# Substitutions in a nanobody against a resolvase-type recombinase domain

The target is a resolvase/invertase-type recombinase catalytic domain-containing protein from Bacillota.

Target sequence: MDEKKRAWLYCRIDAPEDEHGRLKGQQKELADYAGQMGFEVVGVSQDTGSGLNFARSGLAEVIEAAAEGKLDVLLIVNLSRLGRDTVKTMDFIRGLDQLGIGLYSPLEGEIKLTRLEEMYGGLAAMRME

Starting nanobody (each chain is numbered sequentially): QVQLQESGGGLVQPGGSLRLSCAASGSLSRKGVMGWYRQTPGNQRELVATITRKGRTRYADSLKGRFTISRENAENTVYLQMNSLKPEDTAIYYCKYFYFDSYLDKYEYWGQGTQVTVSS

The two are predicted to dock like this:
């Protein structure tokens, strides 16, 4: 049998505290998806949006684990979980690609950098005409 | 501030080999990822290979098997061994150093490039 891909689950809410169990909800959704895909869950981390310039310690843990070769794929509910800043989010996704880390969401499946860059590149080219 | 110095480029015949080196200095991060990119005129820089401090590698699919990246952490130096070179490999090869801090701010540094020319 092929080796299972090792998945890291990353959860984030925009609120400073999780008063409604939204982080646990995201974690369950991602864990269920990992099971459906045959991924082995090797890590889970989370962040809350508590201010303008807060440390993303949960996402930093993902970066460290990736750099140490501990995961193959990152699971998120959607792209907004990586942040609200499109430029920073795209830079992060490029970093994952440069490390060979796949990015998945339950609704979209694999989120490929080439597709995202084509979408944004095409829009930019149209606007510059 | 990080400085990158590439070396090892040059002219080589098809089928030949070259070994590129890139030494990093300055305010280096323990999280720094090093790699090689290449660029031909009129095109964007394309990934060749990356390597993390712990030795995780990533290669462009078309180059897997011919190129090998390695890293000497004590000297903060990355190498690219290029074998079975083809005229299509002619490009300027750039060293890259990047990392993200815990606020997702990206720090990215490029060398000045070294020319590799594969021609008979």
């Amino acid at each position: 049998m092929d080796e299972k891909k090792r998945a890291w689950l990353y959860c984030r809410i925009d609120a400073p505290e999780d008063e409604h169990g939204r982080l646990k909800g995201q974690q369950k959704e991602l864990a269920d998806y990992a099971g459906q895909m045959g991924f082995e869950v090797v890590g889970v981390s989370q962040d809350t949006g508590s201010g303008l310039n807060f440390a993303r310690s949960g996402l930093a843990e993902v970066i460290e684990a990736a750099a140490e070769g501990k995961l193959d794929v990152l699971l998120i509910v959607n792209l907004s979980r990586l942040g609200r800043d499109t430029v920073k989010t795209m830079d992060f996704i490029r970093g994952l690609d440069q490390l060979g880390i796949g990015l998945y969401s339950p609704l979209e499946g694999e989120i490929k950098l080439t597709r995202l860059e084509e979408m944004y590149g095409g829009l930019a080219a149209m606007r510059m005409e | 501030q990080v400085q990158l110095q590439e070396s090892g480029g040059g002219l080589v015949q098809p089928g030949g080999s070259l070994r590129l080196s890139c030494a990093a200095s300055g305010s280096l991060s323990r999280k720094g990822v090093m790699g090689w990119y290449r660029q031909t005129p009129g095109n964007q820089r394309e990934l060749v290979a990356t390597i993390t401090r712990k030795g995780r590698t990533r290669y462009a699919d078309s180059l897997k098997g011919r190129f090998t990246i390695s890293r000497e952490n004590a000297e903060n130096t990355v190498y690219l061994q290029m074998n079975s070179l083809k005229p299509e490999d002619t490009a300027i090869y750039y060293c890259k150093y990047f990392y993200f801090d815990s606020y997702l701010d990206k720090y990215e540094y490029w060398g000045q490039g070294t020319q590799v020319t594969v021609s008979s």

None of these binders has been made or tested; all structures and binding effects are computed predictions.

1. F100Y+S102I+Y103H alters CDR3, where Phe100 packs against target Asp91, Phe92 and Gly95, Ser102 makes a backbone hydrogen bond to target Arg56, and Tyr103 touches target Phe54, Ala55 and Lys88. Is weaker binding predicted? Yes, much weaker binding is predicted. No reliable pose emerges, and the substitutions cannot be judged separately. The starting nanobody remains the working design.

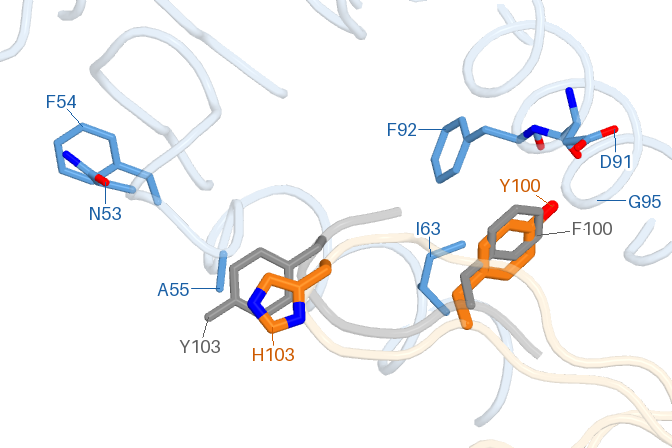
F100Y and Y103H near target Phe54, Ala55 and Phe92, with old side chains gray, new ones orange and target residues blue. Only one of the repeated predictions is pictured each time, with dashes for its possible hydrogen bonds; the discussion ignores those that don't recur across predictions.

2. R56K replaces a CDR2 arginine that touches target Gly69 and hydrogen-bonds to the backbone of target Leu71 and Leu99, near the like-charged target Arg6. What is the effect on binding? It is predicted to be about neutral. Lysine loses the backbone bonds but forms a salt bridge with target Asp72, plausibly an even trade. The working design keeps arginine.

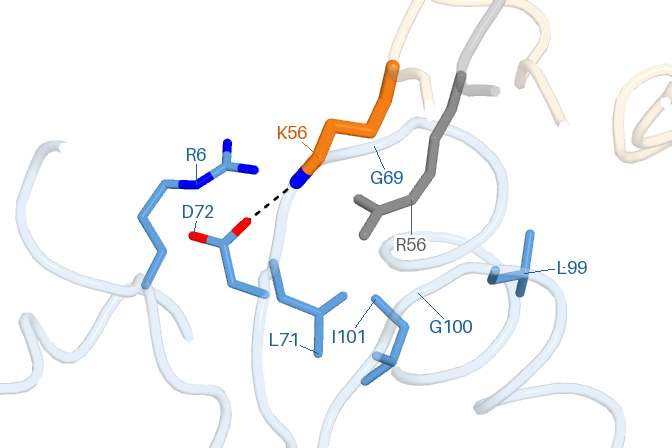
R56K with target Arg6, Gly69, Leu71 and Asp72.

3. V33E+F98S+K106Y replaces Val33 (CDR1), against target Leu99; Phe98 (CDR3), against target Gly95 and Gln98; and Lys106 (CDR3), salt-bridged to target Asp91. How does binding shift, if at all? The prediction shifts sharply downward, with no dependable complex. Giving up nonpolar packing and a charge pair together is probably too costly.

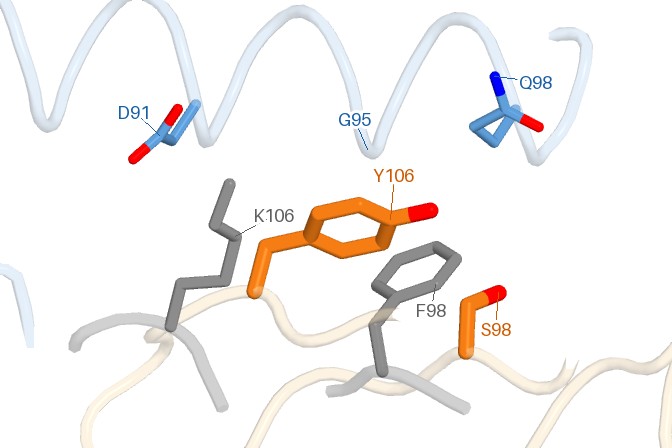
K106Y and F98S with target Asp91, Gly95 and Gln98.

4. L104I changes the CDR3 leucine lying against target Leu59 and Phe92. Does it tend to improve or spoil binding? It is predicted to spoil it badly, leaving the nanobody's placement uncertain. Isoleucine is just as large but branches nearer the backbone, so shape probably matters in this hydrophobic patch.

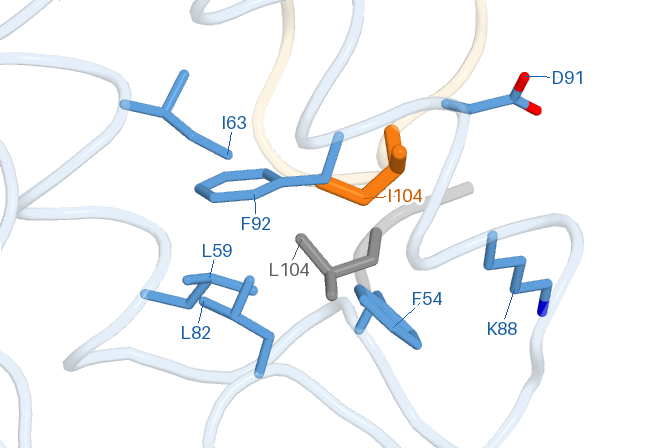
L104I with target Leu59, Ile63, Leu82 and Phe92.

5. T50I+R56K+Y103F combines the lysine of mutant 2 with changes to Thr50 (CDR2), hydrogen-bonded to the backbone of target Gln98, and Tyr103, beside target Phe54 and Ala55. What is the consequence? Predicted binding is greatly reduced, and no clear pose is found. R56K alone is tolerated, so suspicion falls on the other substitutions, each of which removes a hydroxyl.

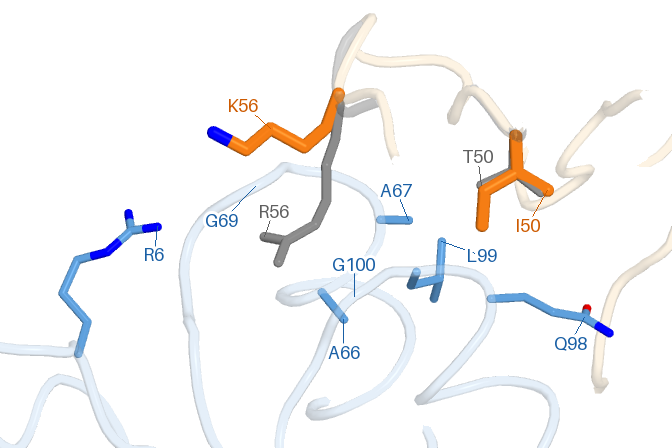
R56K and T50I, laid onto the earlier pose, with target Arg6, Gly69 and Gln98.

6. K54D+F100V+S102R changes Lys54 (CDR2), which rests on target Glu68, along with Phe100 by target Phe92 and Ser102 by target Arg56. Is the mutant predicted to stick better? No, modelled binding is far worse, without a trustworthy pose. Like charges could meet at both target Glu68 and Arg56, and valine offers less packing surface, but no cause is isolated.

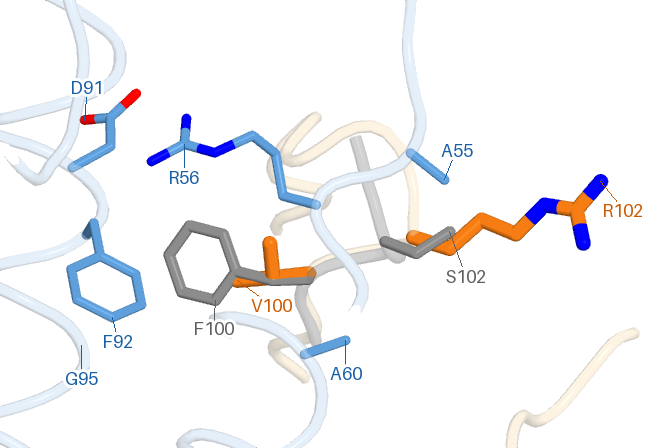
F100V and S102R, laid onto the earlier pose, with target Arg56, Asp91 and Phe92.

7. L104V shortens the side chain touching target Leu59 and Phe92. Would weaker binding be expected? Yes, far weaker binding is predicted, and the docking becomes uncertain. Valine branches early, like isoleucine, and probably lacks leucine's reach.

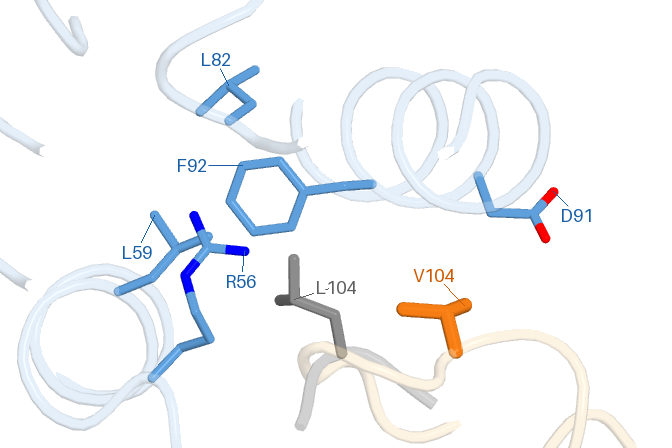
L104V, laid onto the earlier pose, with target Leu59, Leu82 and Phe92.

8. S102I+Y103H+D105T replaces Ser102, backbone-bonded to target Arg56; Tyr103, on target Phe54 and Ala55; and Asp105 (CDR3), salt-bridged to target Lys88. How would you characterise the effect? It is favourable: predicted binding improves, and this becomes the working design. Ile102 packs against target Ala55, Ala60 and Ile63, His103 only grazes target Ala55, and Thr105 has no lasting partner. The pose shifts, bringing Tyr99 onto target Ala67 and Phe100 onto target Leu96 and Leu99, while Thr50, Thr52 and the binder's Arg56 lose hydrogen bonds to the target backbone. Added hydrophobic packing may outweigh those losses. No substitution earns sole credit, and mutant 1 shows that S102I+Y103H depends on its company.

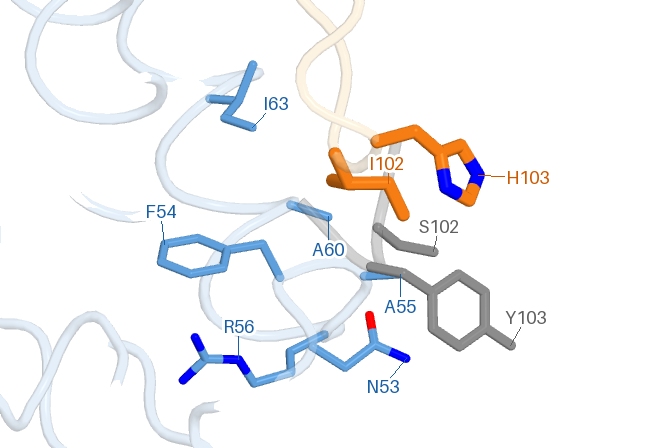
S102I and Y103H with target Ala55, Arg56, Ala60 and Ile63.

9. L104Y replaces a leucine that now contacts target Phe54, Lys88 and Phe92. Which way does binding move, if at all? Computed binding drops steeply, and no convincing pose remains. A bulky ring with a polar tip seems to fit no better than the early-branching side chains.

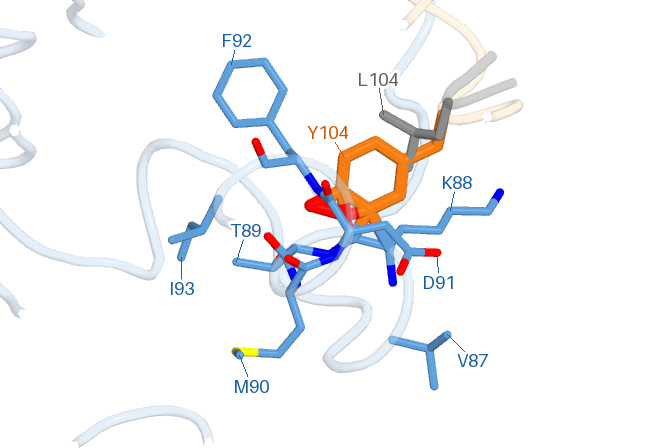
L104Y with target Lys88, Asp91 and Phe92.

10. F98K replaces the ring lying on target Gly95, Gln98 and Leu99. Does this improve or spoil binding? It is expected to spoil it severely, with no well-defined complex. A flexible, charged side chain is probably a poor cover for this uncharged stretch of helix.

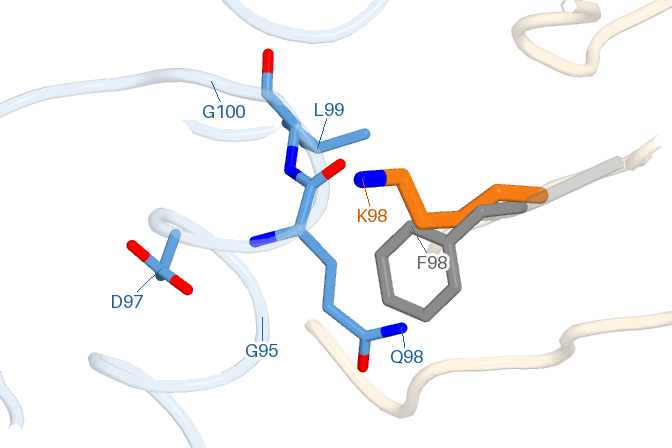
F98K, laid onto the earlier pose, with target Gly95, Gln98 and Leu99.

11. R58N+F98K+H103Y adds to that lysine changes at Arg58 (CDR2), which only brushes target Gly100, and His103, which grazes target Ala55. What follows for binding? It is greatly reduced in the prediction, again without a secure pose. F98K alone does as much, so all we learn is that the others do not rescue it.

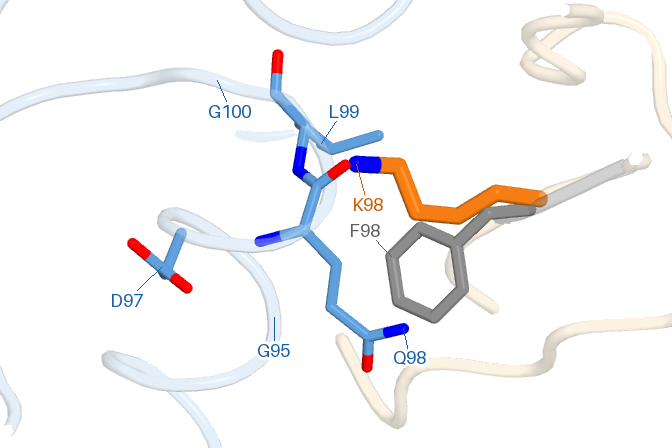
F98K, laid onto the earlier pose, with target Gly95, Asp97, Gln98 and Leu99.

12. R58Y replaces the same arginine, which began salt-bridged to target Asp97 but now hardly reaches target Gly100. Is it expected to make the nanobody stick better? Yes, predicted binding improves greatly, and the mutant becomes the working design. Tyr58 packs against target Gln98, Leu99 and Gly100. In another shift of pose, framework Tyr37 and CDR2 Thr50 regain hydrogen bonds to target Gln98, while Phe98 leaves target Gly95 and Gln98 and Tyr99 leaves target Ala67. The broad ring likely seats CDR2 against the end of this helix better than a loosely engaged arginine.

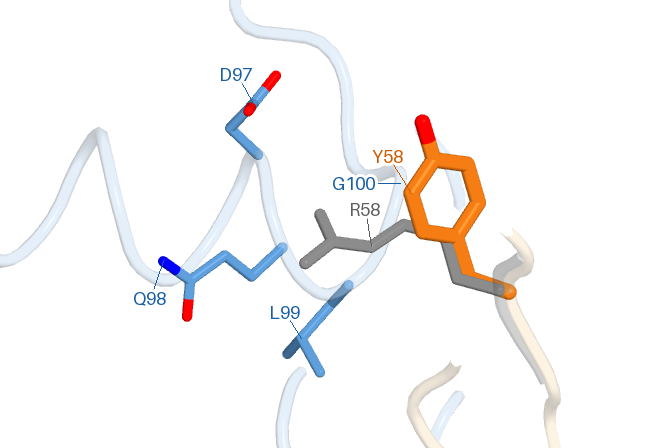
R58Y, with the old binder laid onto the new pose, beside target Gln98, Leu99 and Gly100.

13. V33F+R56K+L104V changes Val33, on target Ala67 and Leu99; the binder's Arg56, now salt-bridged to target Asp72; and Leu104, among target Leu59, Ile63, Leu82 and Phe92. Is the mutant predicted to bind less well than the working design? Yes, the predicted loss is large, and the pose is unresolved. L104V is a likely contributor, given its effect on the starting design, though Phe33 might also crowd the interface.

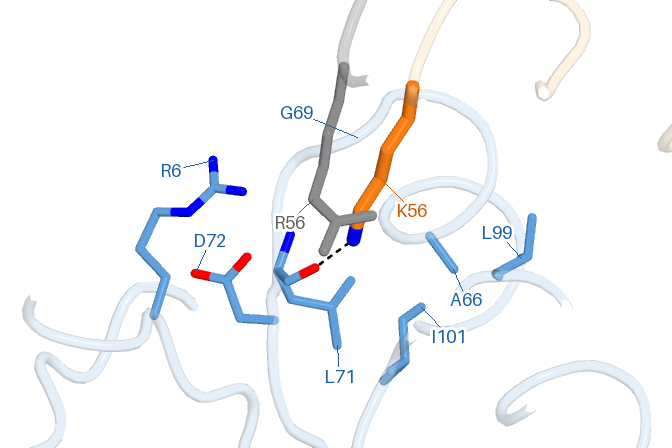
R56K with target Arg6, Gly69, Leu71 and Asp72.

14. T52Y+Y58L+I102V replaces Thr52 (CDR2), which lies along target Ala67 to Gly69 and bonds to the Glu68 backbone; Tyr58, on target Gln98 to Gly100; and Ile102, on target Arg56 and Ala60. What is the effect? It is strongly unfavourable for modelled binding. Val102 keeps the same partners and Tyr52 moves its hydrogen bond to the backbone of target Leu99, but Leu58 touches only that leucine. Tyr37 and Thr50 lose their hold on target Gln98, which new contacts by the binder's Arg53 and Arg56 apparently cannot offset. Losing the ring at 58 is a plausible but unisolated cause.

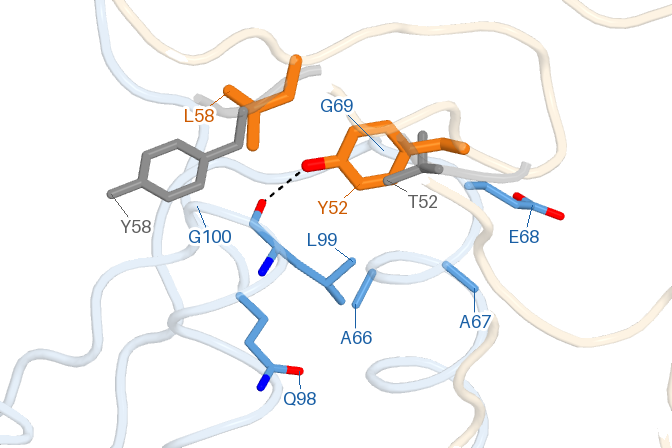
T52Y and Y58L with target Ala67, Glu68, Gln98 and Leu99.

15. T50Y enlarges the threonine that bonds to the backbone of target Gln98 and packs on target Leu99. How does binding shift, if at all? It is predicted to fall a long way, with no reliable docking. Tyrosine has a hydroxyl too, but probably holds it too far out on too large a side chain.

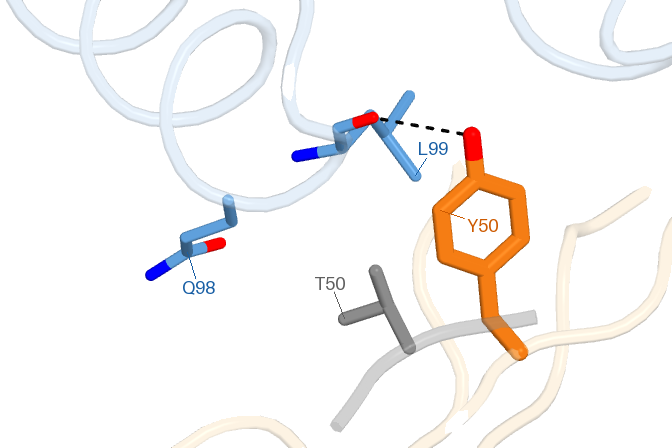
T50Y with target Gln98 and Leu99.

16. T50P puts proline at that same contact with target Gln98 and Leu99. Does binding tend to gain or suffer? It suffers heavily in the prediction, and the pose is indeterminate. Proline cannot donate the hydrogen bond and may distort the binder's strand. Isoleucine, tyrosine and proline all lack a hydroxyl close to the backbone.

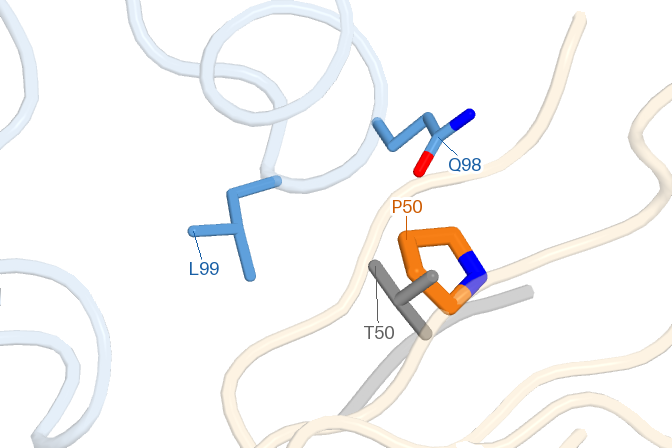
T50P with target Gln98 and Leu99.

17. T52K replaces the threonine nestled against target Ala67, Glu68 and Gly69. What is the consequence for binding? A large reduction is predicted, with no credible pose. Although target Glu68 is acidic, threonine bonds to its backbone, and that close approach probably needs a short side chain.

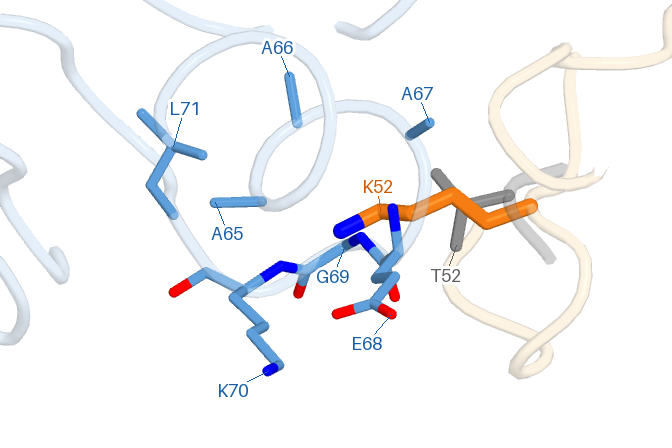
T52K, laid onto the earlier pose, with target Ala67, Glu68 and Gly69.

18. R56V replaces the binder arginine that touches target Gly69, pairs with target Asp72 and bonds to the backbone of target Leu99 and Gly100. Is the mutant expected to stick better? No, computed binding is much worse. Valine retains only the Gly69 contact, while Thr52 loses target Glu68 and Val33 loses target Ala67. Since lysine is tolerated in the starting design, length and positive charge appear to matter despite nearby target Arg6.

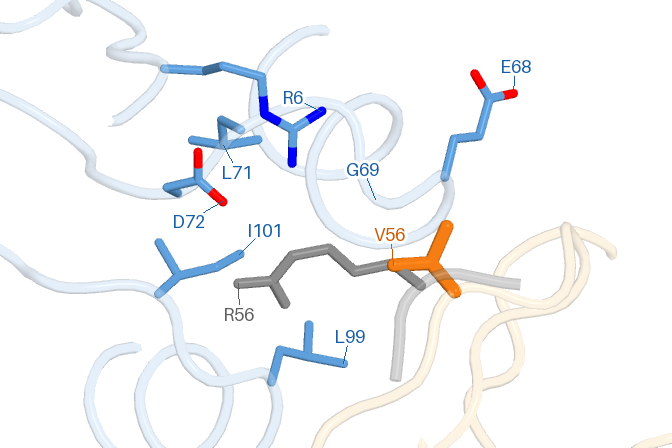
R56V with target Arg6, Gly69, Asp72 and Leu99.

The best design is mutant 12, carrying R58Y+S102I+Y103H+D105T. It is predicted to bind far better than the starting nanobody, through a confidently modelled interface.

Final sequence: QVQLQESGGGLVQPGGSLRLSCAASGSLSRKGVMGWYRQTPGNQRELVATITRKGRTYYADSLKGRFTISRENAENTVYLQMNSLKPEDTAIYYCKYFYFDIHLTKYEYWGQGTQVTVSS

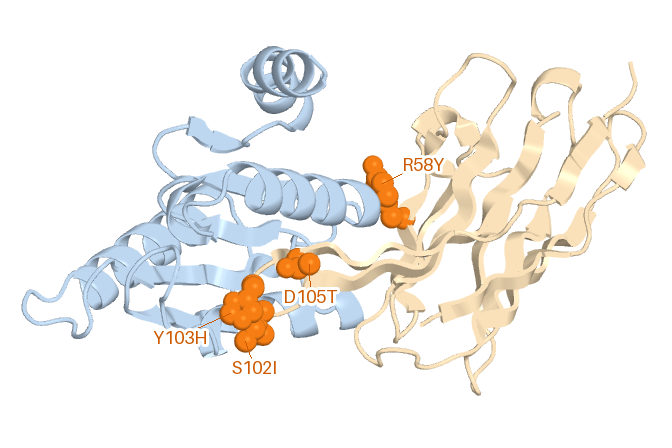
The final complex, with the target pale blue, the binder pale orange and side chains that differ from the start as orange spheres.

The predictions favour a binder that grips the helix end at target Gln98 to Gly100, using an aromatic ring at binder position 58, a small hydroxyl side chain at 50, and hydrogen bonds from Tyr37 and Lys96. Phe98 and Val33 add nonpolar cover over target Leu99. Around target Glu68 and Asp72, the predictions favour a compact threonine at binder position 52 and a long, positive side chain at 56.

In CDR3, the models favour leucine specifically at 104, against target Leu59, Ile63, Leu82 and Phe92. Phe100, Ile102 and the salt bridge from Lys106 to target Asp91 support it, as do hydrogen bonds from His103 to target Arg56 and Thr105 to target Lys88, though none of these is changed in isolation. The predictions argue against early branching or a bulky ring at binder position 104, lysine at 52 or 98, tyrosine or proline at 50, and a short nonpolar residue at 56.